# Fitting a nanobody to a bacterial carrier domain

How does a binder cover a surface that is both oily and charged? Our target, a bacterial carrier domain-containing protein, poses that problem. Its helices display M43, L59, M60 and M63, while neighboring loops carry the acids E38 and D66.

Here is the target: MKNQDILNKVATSFSRVLEHNNFTLTESTTANDVDGWESITHMMIISDIEKSFNIKFKLMDLMNMDTVGDLIKAIDKELNAIHS

And here is our starting nanobody: QVQLVESGGGLVQAGGSLRLSCAASGSTSRILIMGWYRQAPGKQRELVAAIAISGYSQYADSVKGRFTISRGNAKNTVYLQMNSLSVEDTAVYYCAAKPVFQKRLGPDDEFRLYWGQGTQVTVSS

Here is the predicted structure of the unmutated complex.
């Protein structure tokens, strides 16, 4: 799956959980850039992503994520692990 | 800002148990994950256990089956129940908290974990 396809599906997960689309999701977007993005909605977004991509994140990897770019890399990593 | 205060450390005989507590205060609404790290003398700090706000938890292989992390959501407190302790578990144990993604404001923002001061756990044979 190409990175733009991953980003598009991630943006959909954000919109679904946050119930708005008043943001532009980029690899550098953080919680201060997006209304409604806080601890509970963050974990709901992660859960929605896990369902959408049929993957499961390790908490140790979540501890090391700081940006949407890190999240995209982690999604790609988990997708490749399924195919390996 | 978030302040983390650990308690419950001490001296225990091998085979014994301890329960560590970490209380979070301040701006805690943005914390995603809390966890425990440890650092033995001459070793690097290592993640021992982590628990998400949802209650989902994970453990380092070296402690699986012996340690249990739990969270009191109403109190912003996490616990680490440590059973079947051995001398290899001797370390300073640190509580850590991971916030949501935040805008970087400088080099210190590259360390996105809040840390407690640490509590010593010593296991005697």
């Amino acid at each position: 799956m190409k990175n733009q396809d991953i980003l598009n599906k991630v943006a959909t997960s954000f919109s679904r959980v946050l119930e708005h689309n008043n943001f532009t999701l980029t690899e550098s977007t953080t919680a201060n850039d997006v209304d409604g993005w806080e601890s509970i909605t963050h974990m709901m977004i992660i859960s929605d992503i896990e369902k959408s991509f049929n993957i499961k994140f390790k908490l140790m990897d979540l501890m090391n994520m700081d940006t949407v770019g890190d999240l995209i890399k982690a999604i790609d990593k988990e997708l490749n692990a399924i195919h390996s | 800002q978030v302040q983390l205060v650990e308690s419950g450390g001490g001296l225990v005989q091998a085979g014994g148990s301890l329960r560590l507590s970490c209380a979070a205060s301040g701006s805690t609404s943005r914390i995603l994950i809390m966890g425990w790290y440890r650092q033995a003398p001459g070793k690097q700090r290592e993640l021992v256990a982590a628990i998400a706000i949802s209650g989902y938890s994970q453990y380092a292989d070296s402690v699986k089956g012996r340690f249990t992390i739990s969270r009191g959501n109403a109190k912003n407190t996490v616990y680490l129940q440590m059973n079947s302790l051995s001398v290899e578990d001797t370390a300073v144990y640190y509580c850590a908290a991971k916030p949501v993604f935040q805008k970087r404001l400088g080099p210190d923002d590259e360390f996105r974990l809040y840390w407690g001061q640490g509590t010593q756990v010593t296991v005697s044979s």

Every structure and binding outcome we discuss is computed, not measured. Numbering is sequential along each chain, and from here on, residues belong to the nanobody unless I assign them to the target. We compare each design with the best so far, which I call the reference.

## The acidic loop and the neighboring helix

We begin in CDR3 with K103G, replacing a lysine that only grazes target T30 and D33. Predicted binding is stronger, and this becomes the reference. The glycine forms a backbone-to-backbone hydrogen bond with target D66, and R104 gains a salt bridge to target D70. Glycine's flexibility probably lets the loop settle closer.

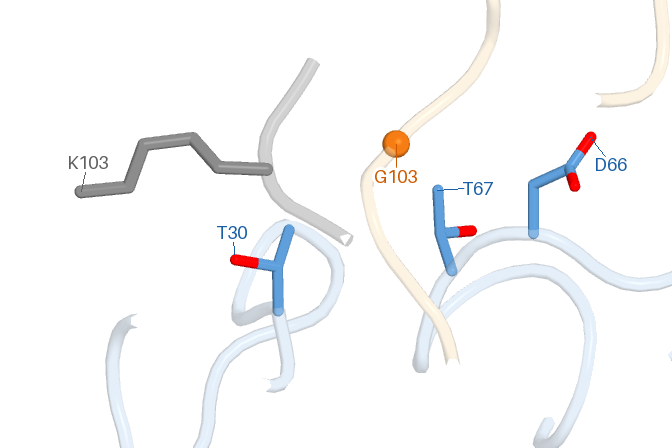
K103G beside target T30, D66 and T67, with the old binder overlaid on the new pose, the old side chain gray, the new residue orange and target residues blue. Only one of the repeated predictions is pictured each time, with dashes for its possible hydrogen bonds; the description keeps to bonds found in a majority of the models.

Next come Q58T and F111K. In CDR2, Q58 rests on target L59 and hydrogen-bonds to its backbone; in CDR3, F111 lies against target N64 and D66. Predicted binding is essentially unchanged, so the reference stays. Threonine still touches target L59, while the lysine finds no steady partner. Apparently neither the hydrogen bond nor the ring contributes much.

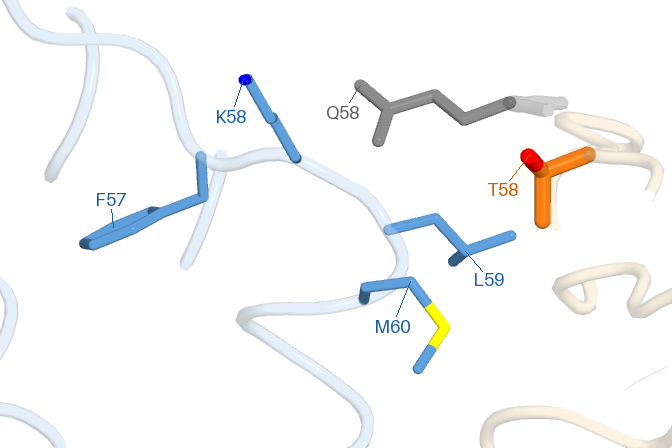
Q58T beside target F57, K58, L59 and M60.

Now take A96W and R104Y in CDR3. A96 has no steady contact, whereas R104 forms salt bridges with target D66 and D70. The pair is computed to be unfavorable. Tryptophan reaches target M63, and tyrosine loses the bridges. The added bulk may be awkward, but we cannot separate the substitutions.

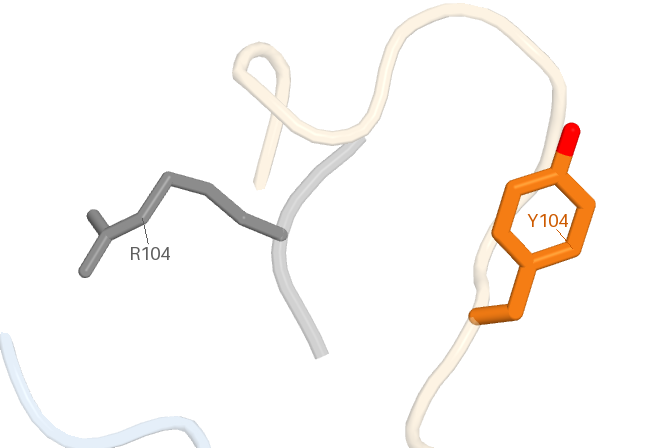
R104Y, with the old binder overlaid on the new pose and no target residue near enough to draw.

In CDR1, S29L and I33M replace a serine hydrogen-bonded to target S39 and an isoleucine against target L59, L62 and M63. Predicted binding holds about level, and we keep the reference. Methionine retains those partners, leucine makes no steady contact, and the pose shifts. New framework contacts with target M63 and N64 may offset losses along CDR1.

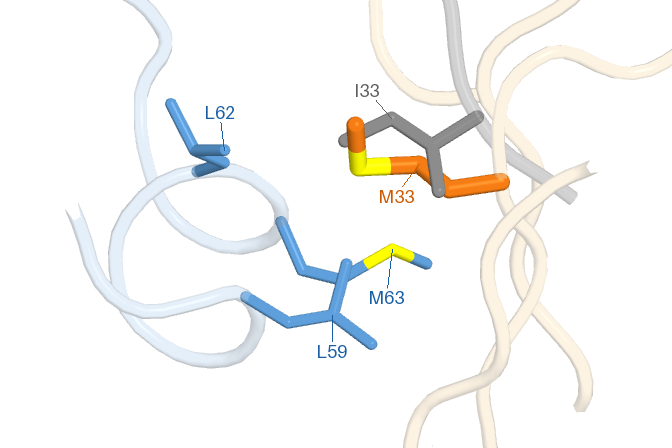
I33M beside target L59, L62 and M63.

What about S54D with Q58W in CDR2? S54 has no regular partner, and Q58 still meets target L59. This design is computed to be favorable, and we carry both substitutions forward. Tryptophan spans target L59 and M60, while aspartate merely brushes target M43. A broad ring covering nonpolar side chains is the likelier explanation, though it is not tested alone.

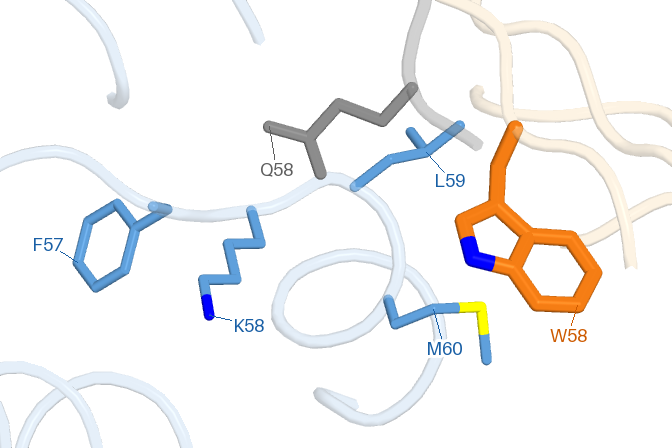
Q58W beside target F57, K58, L59 and M60.

Back in CDR3, R112D and L113A replace an arginine salt-bridged to target D66 and a leucine grazing target M63. Predicted binding is weaker. The new aspartate sits close to target D66, alanine has no steady contact, and R104 loses its bridge to target D70. Repulsion between neighboring acids is a plausible cause.

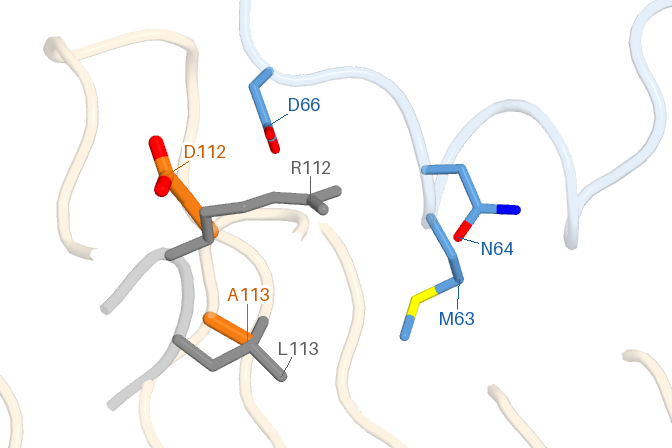
R112D and L113A beside target M63, N64 and D66.

Now consider Y56S in CDR2 with R104G in CDR3. Y56 lies on target L59 and hydrogen-bonds to its backbone; R104 pairs with target D66 and D70. Here predicted binding is stronger, giving us a new reference. Serine scarcely reaches target L59 and glycine has no steady partner, but framework Y37 regains contact with target M63, whose backbone also accepts a hydrogen bond from R112. Perhaps smaller side chains let other residues seat better. The R104 salt bridges appear dispensable.

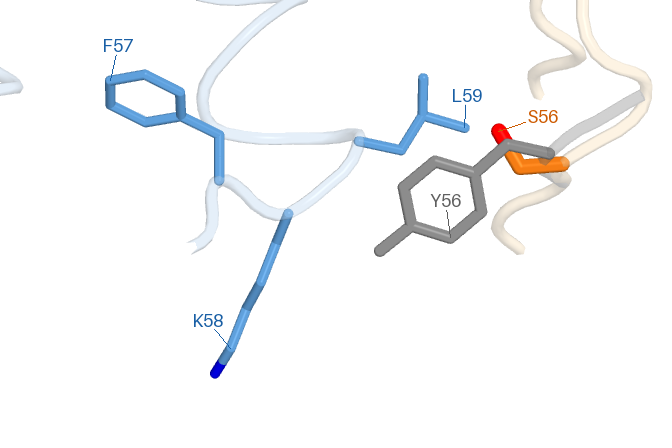
Y56S beside target F57, K58 and L59.

## Around the target's H42 and M43

With R30I in CDR1 and L105H in CDR3, we replace an arginine hydrogen-bonded to target A31 and N32, and a leucine against target D66. There is little change in predicted binding, and the reference stands. Isoleucine just brushes target S39, while histidine meets target D66 and T67. The arginine's bonds may be worth little, or histidine may compensate.

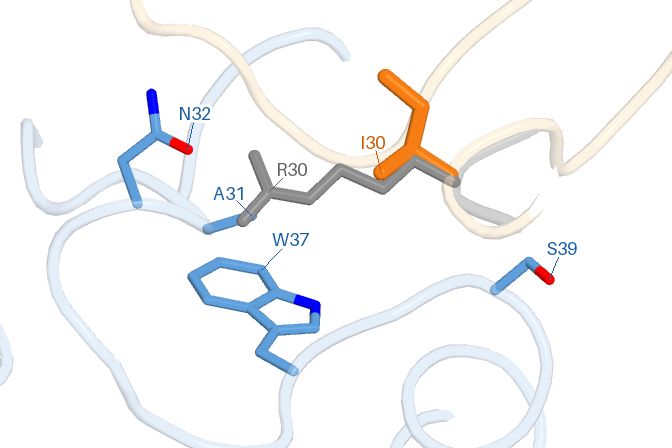
R30I beside target A31, N32, W37 and S39.

F101H and L113V both lie in CDR3. F101 nestles among target W37, H42, M65, D66, T67, V68 and L71, with a backbone hydrogen bond to target A31. L113 now rests on target M63. Predicted binding is far weaker. No reliable pose emerges, so we have no new contacts to read. I suspect the largely nonpolar pocket suits polar histidine poorly, although valine may contribute.

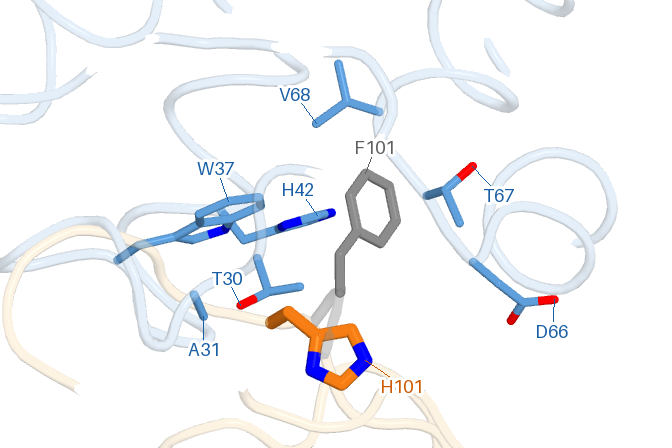
F101H overlaid on the reference pose, among target T30, A31, W37, H42, D66, T67 and V68.

In CDR2, D54I and W58V replace the aspartate skimming target M43 and the tryptophan covering target L59 and M60. This combination is computed to be strongly unfavorable. Isoleucine settles against target M43, but valine reaches only target L59, and R112 loses its hydrogen bond to target M63. Losing the ring's coverage probably outweighs the new contact.

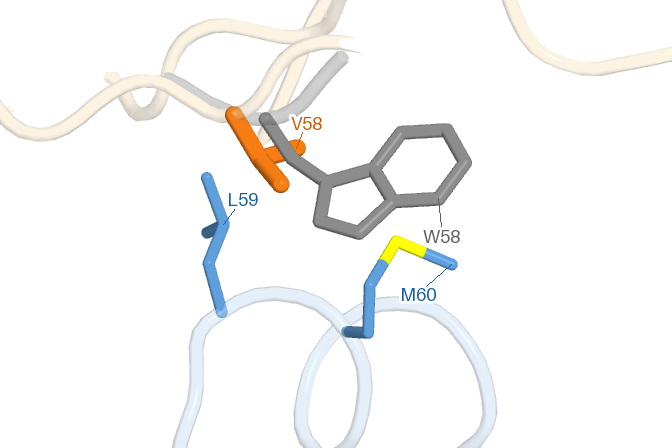
W58V beside target L59 and M60.

Next, F101D and Q102R change the pocket phenylalanine and its neighbor, which lightly touches target T30 and D66. We get much weaker predicted binding. Aspartate hydrogen-bonds to target N32 but gives up the pocket contacts, and arginine finds no steady partner. As with histidine, this suggests that the pocket needs a nonpolar occupant.

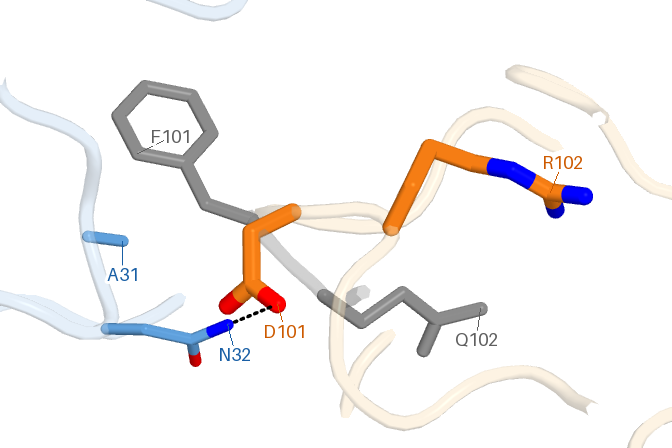
F101D and Q102R beside target A31 and N32, with the old binder overlaid on the new pose.

L32N in CDR1 and I53L in CDR2 share a patch. Both original residues contact target S39 and M43; L32 also meets target H42, and I53 target I40. The substitutions are computed to be very unfavorable. Asparagine hydrogen-bonds to target H42 but loses the other partners, leucine misses target I40, and V100 loses target A31 and E38. Both shape and nonpolar character seem to matter here.

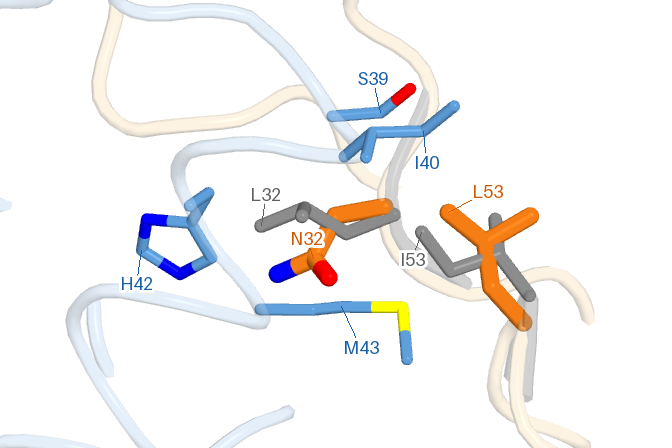
I53L and L32N beside target S39, I40, H42 and M43.

## The rim and the target's M63 to D66 stretch

Now we pair S29Y with L105R. S29 hydrogen-bonds to target S39, and L105 leans on target D66. Predicted binding is far weaker. Tyrosine has no steady contact, and arginine only grazes target E38. Since the earlier S29L design tolerates losing serine's bonding, tyrosine's bulk or the change at 105 seems more likely responsible.

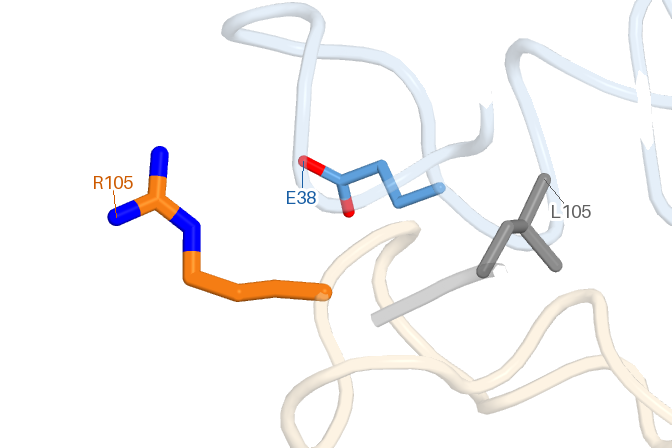
L105R beside target E38, with the old binder overlaid on the new pose.

A52V in CDR2 and G103N in CDR3 enlarge residues that, in this reference, just brush target L59 and T30, respectively. This design is computed to be highly unfavorable. Valine presses against target M43 and L59, and asparagine against target T30. Meanwhile, I33 loses target L59, and R112 and L113 lose contacts with target M63. The extra volume may wedge the surfaces apart.

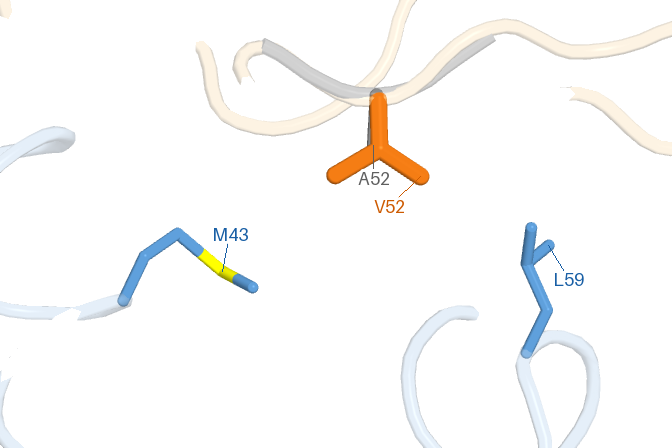
A52V beside target M43 and L59.

With W58T and R112S, we replace the ring over target L59 and M60 and the arginine linking target M63 and D66. Predicted binding comes out weaker. Threonine retains only target L59, and serine hardly reaches target D66. Reduced nonpolar coverage and the missing salt bridge could each contribute.

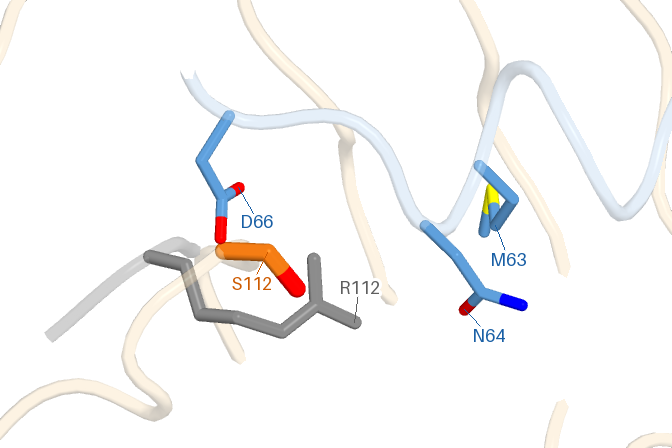
R112S beside target M63, N64 and D66.

Consider S57T in CDR2 with K98H in CDR3. S57 skims target L59. K98 lies along target L62 and M63, hydrogen-bonds to the backbone of target M63 and M65, and pairs with target D66. The result is much weaker predicted binding. Threonine remains peripheral, while histidine holds only target M63. Shorter and mostly neutral, histidine probably cannot supply lysine's reach or charge.

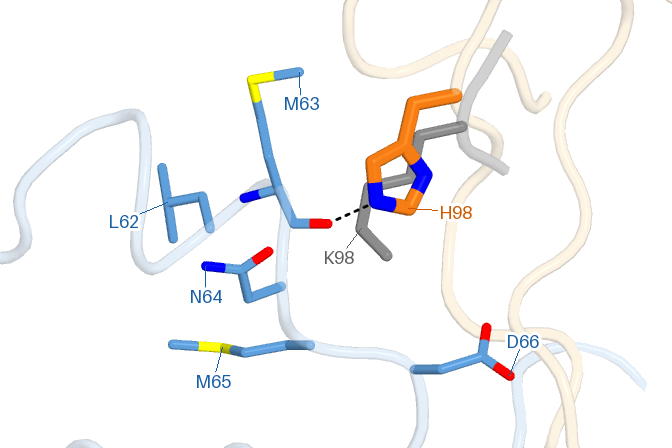
K98H beside target L62, M63, N64, M65 and D66.

I31H in CDR1 comes with L105R in CDR3. I31 lightly touches target S39, and L105 rests against target D66. Together they are computed to be strongly unfavorable. The pose is too uncertain for contacts to explain why. Both designs containing L105R fare poorly, which casts suspicion on it without isolating it.

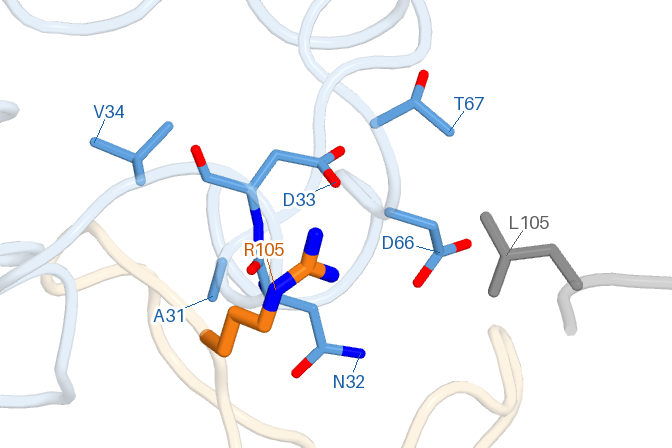
L105R overlaid on the reference pose, near target A31, N32, D33, V34, D66 and T67.

## The whole interface

The best design of the series carries S54D, Y56S, Q58W, K103G and R104G. Its predicted binding is far stronger than that of the start, and its interface is modelled with confidence.

Here is its sequence: QVQLVESGGGLVQAGGSLRLSCAASGSTSRILIMGWYRQAPGKQRELVAAIAIDGSSWYADSVKGRFTISRGNAKNTVYLQMNSLSVEDTAVYYCAAKPVFQGGLGPDDEFRLYWGQGTQVTVSS

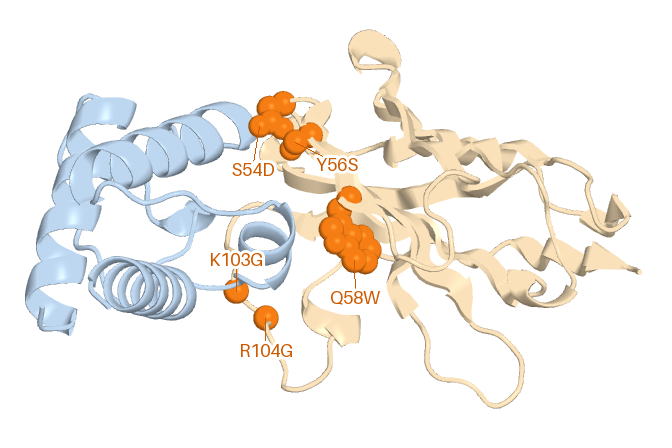
The final complex, with the target pale blue, the binder pale orange and side chains that differ from the start as orange spheres.

So what does this target want? Most substitutions come in pairs, so our reading of single positions remains an inference. The predictions favor phenylalanine at 101 in the pocket beside target W37, nonpolar L32 and I53 around target M43, and a broad aromatic ring at 58 over target L59 and M60. They favor long, positive side chains at 98 and 112, reaching target D66 and the nearby backbone, and small residues at 52, 56, 103 and 104.

They disfavor polar replacements at 32 and 101, an acid at 112, extra bulk at 52 and 103 together, and probably arginine at 105. Positive charge, then, appears useful where it meets the target precisely, alongside a closely fitted nonpolar core.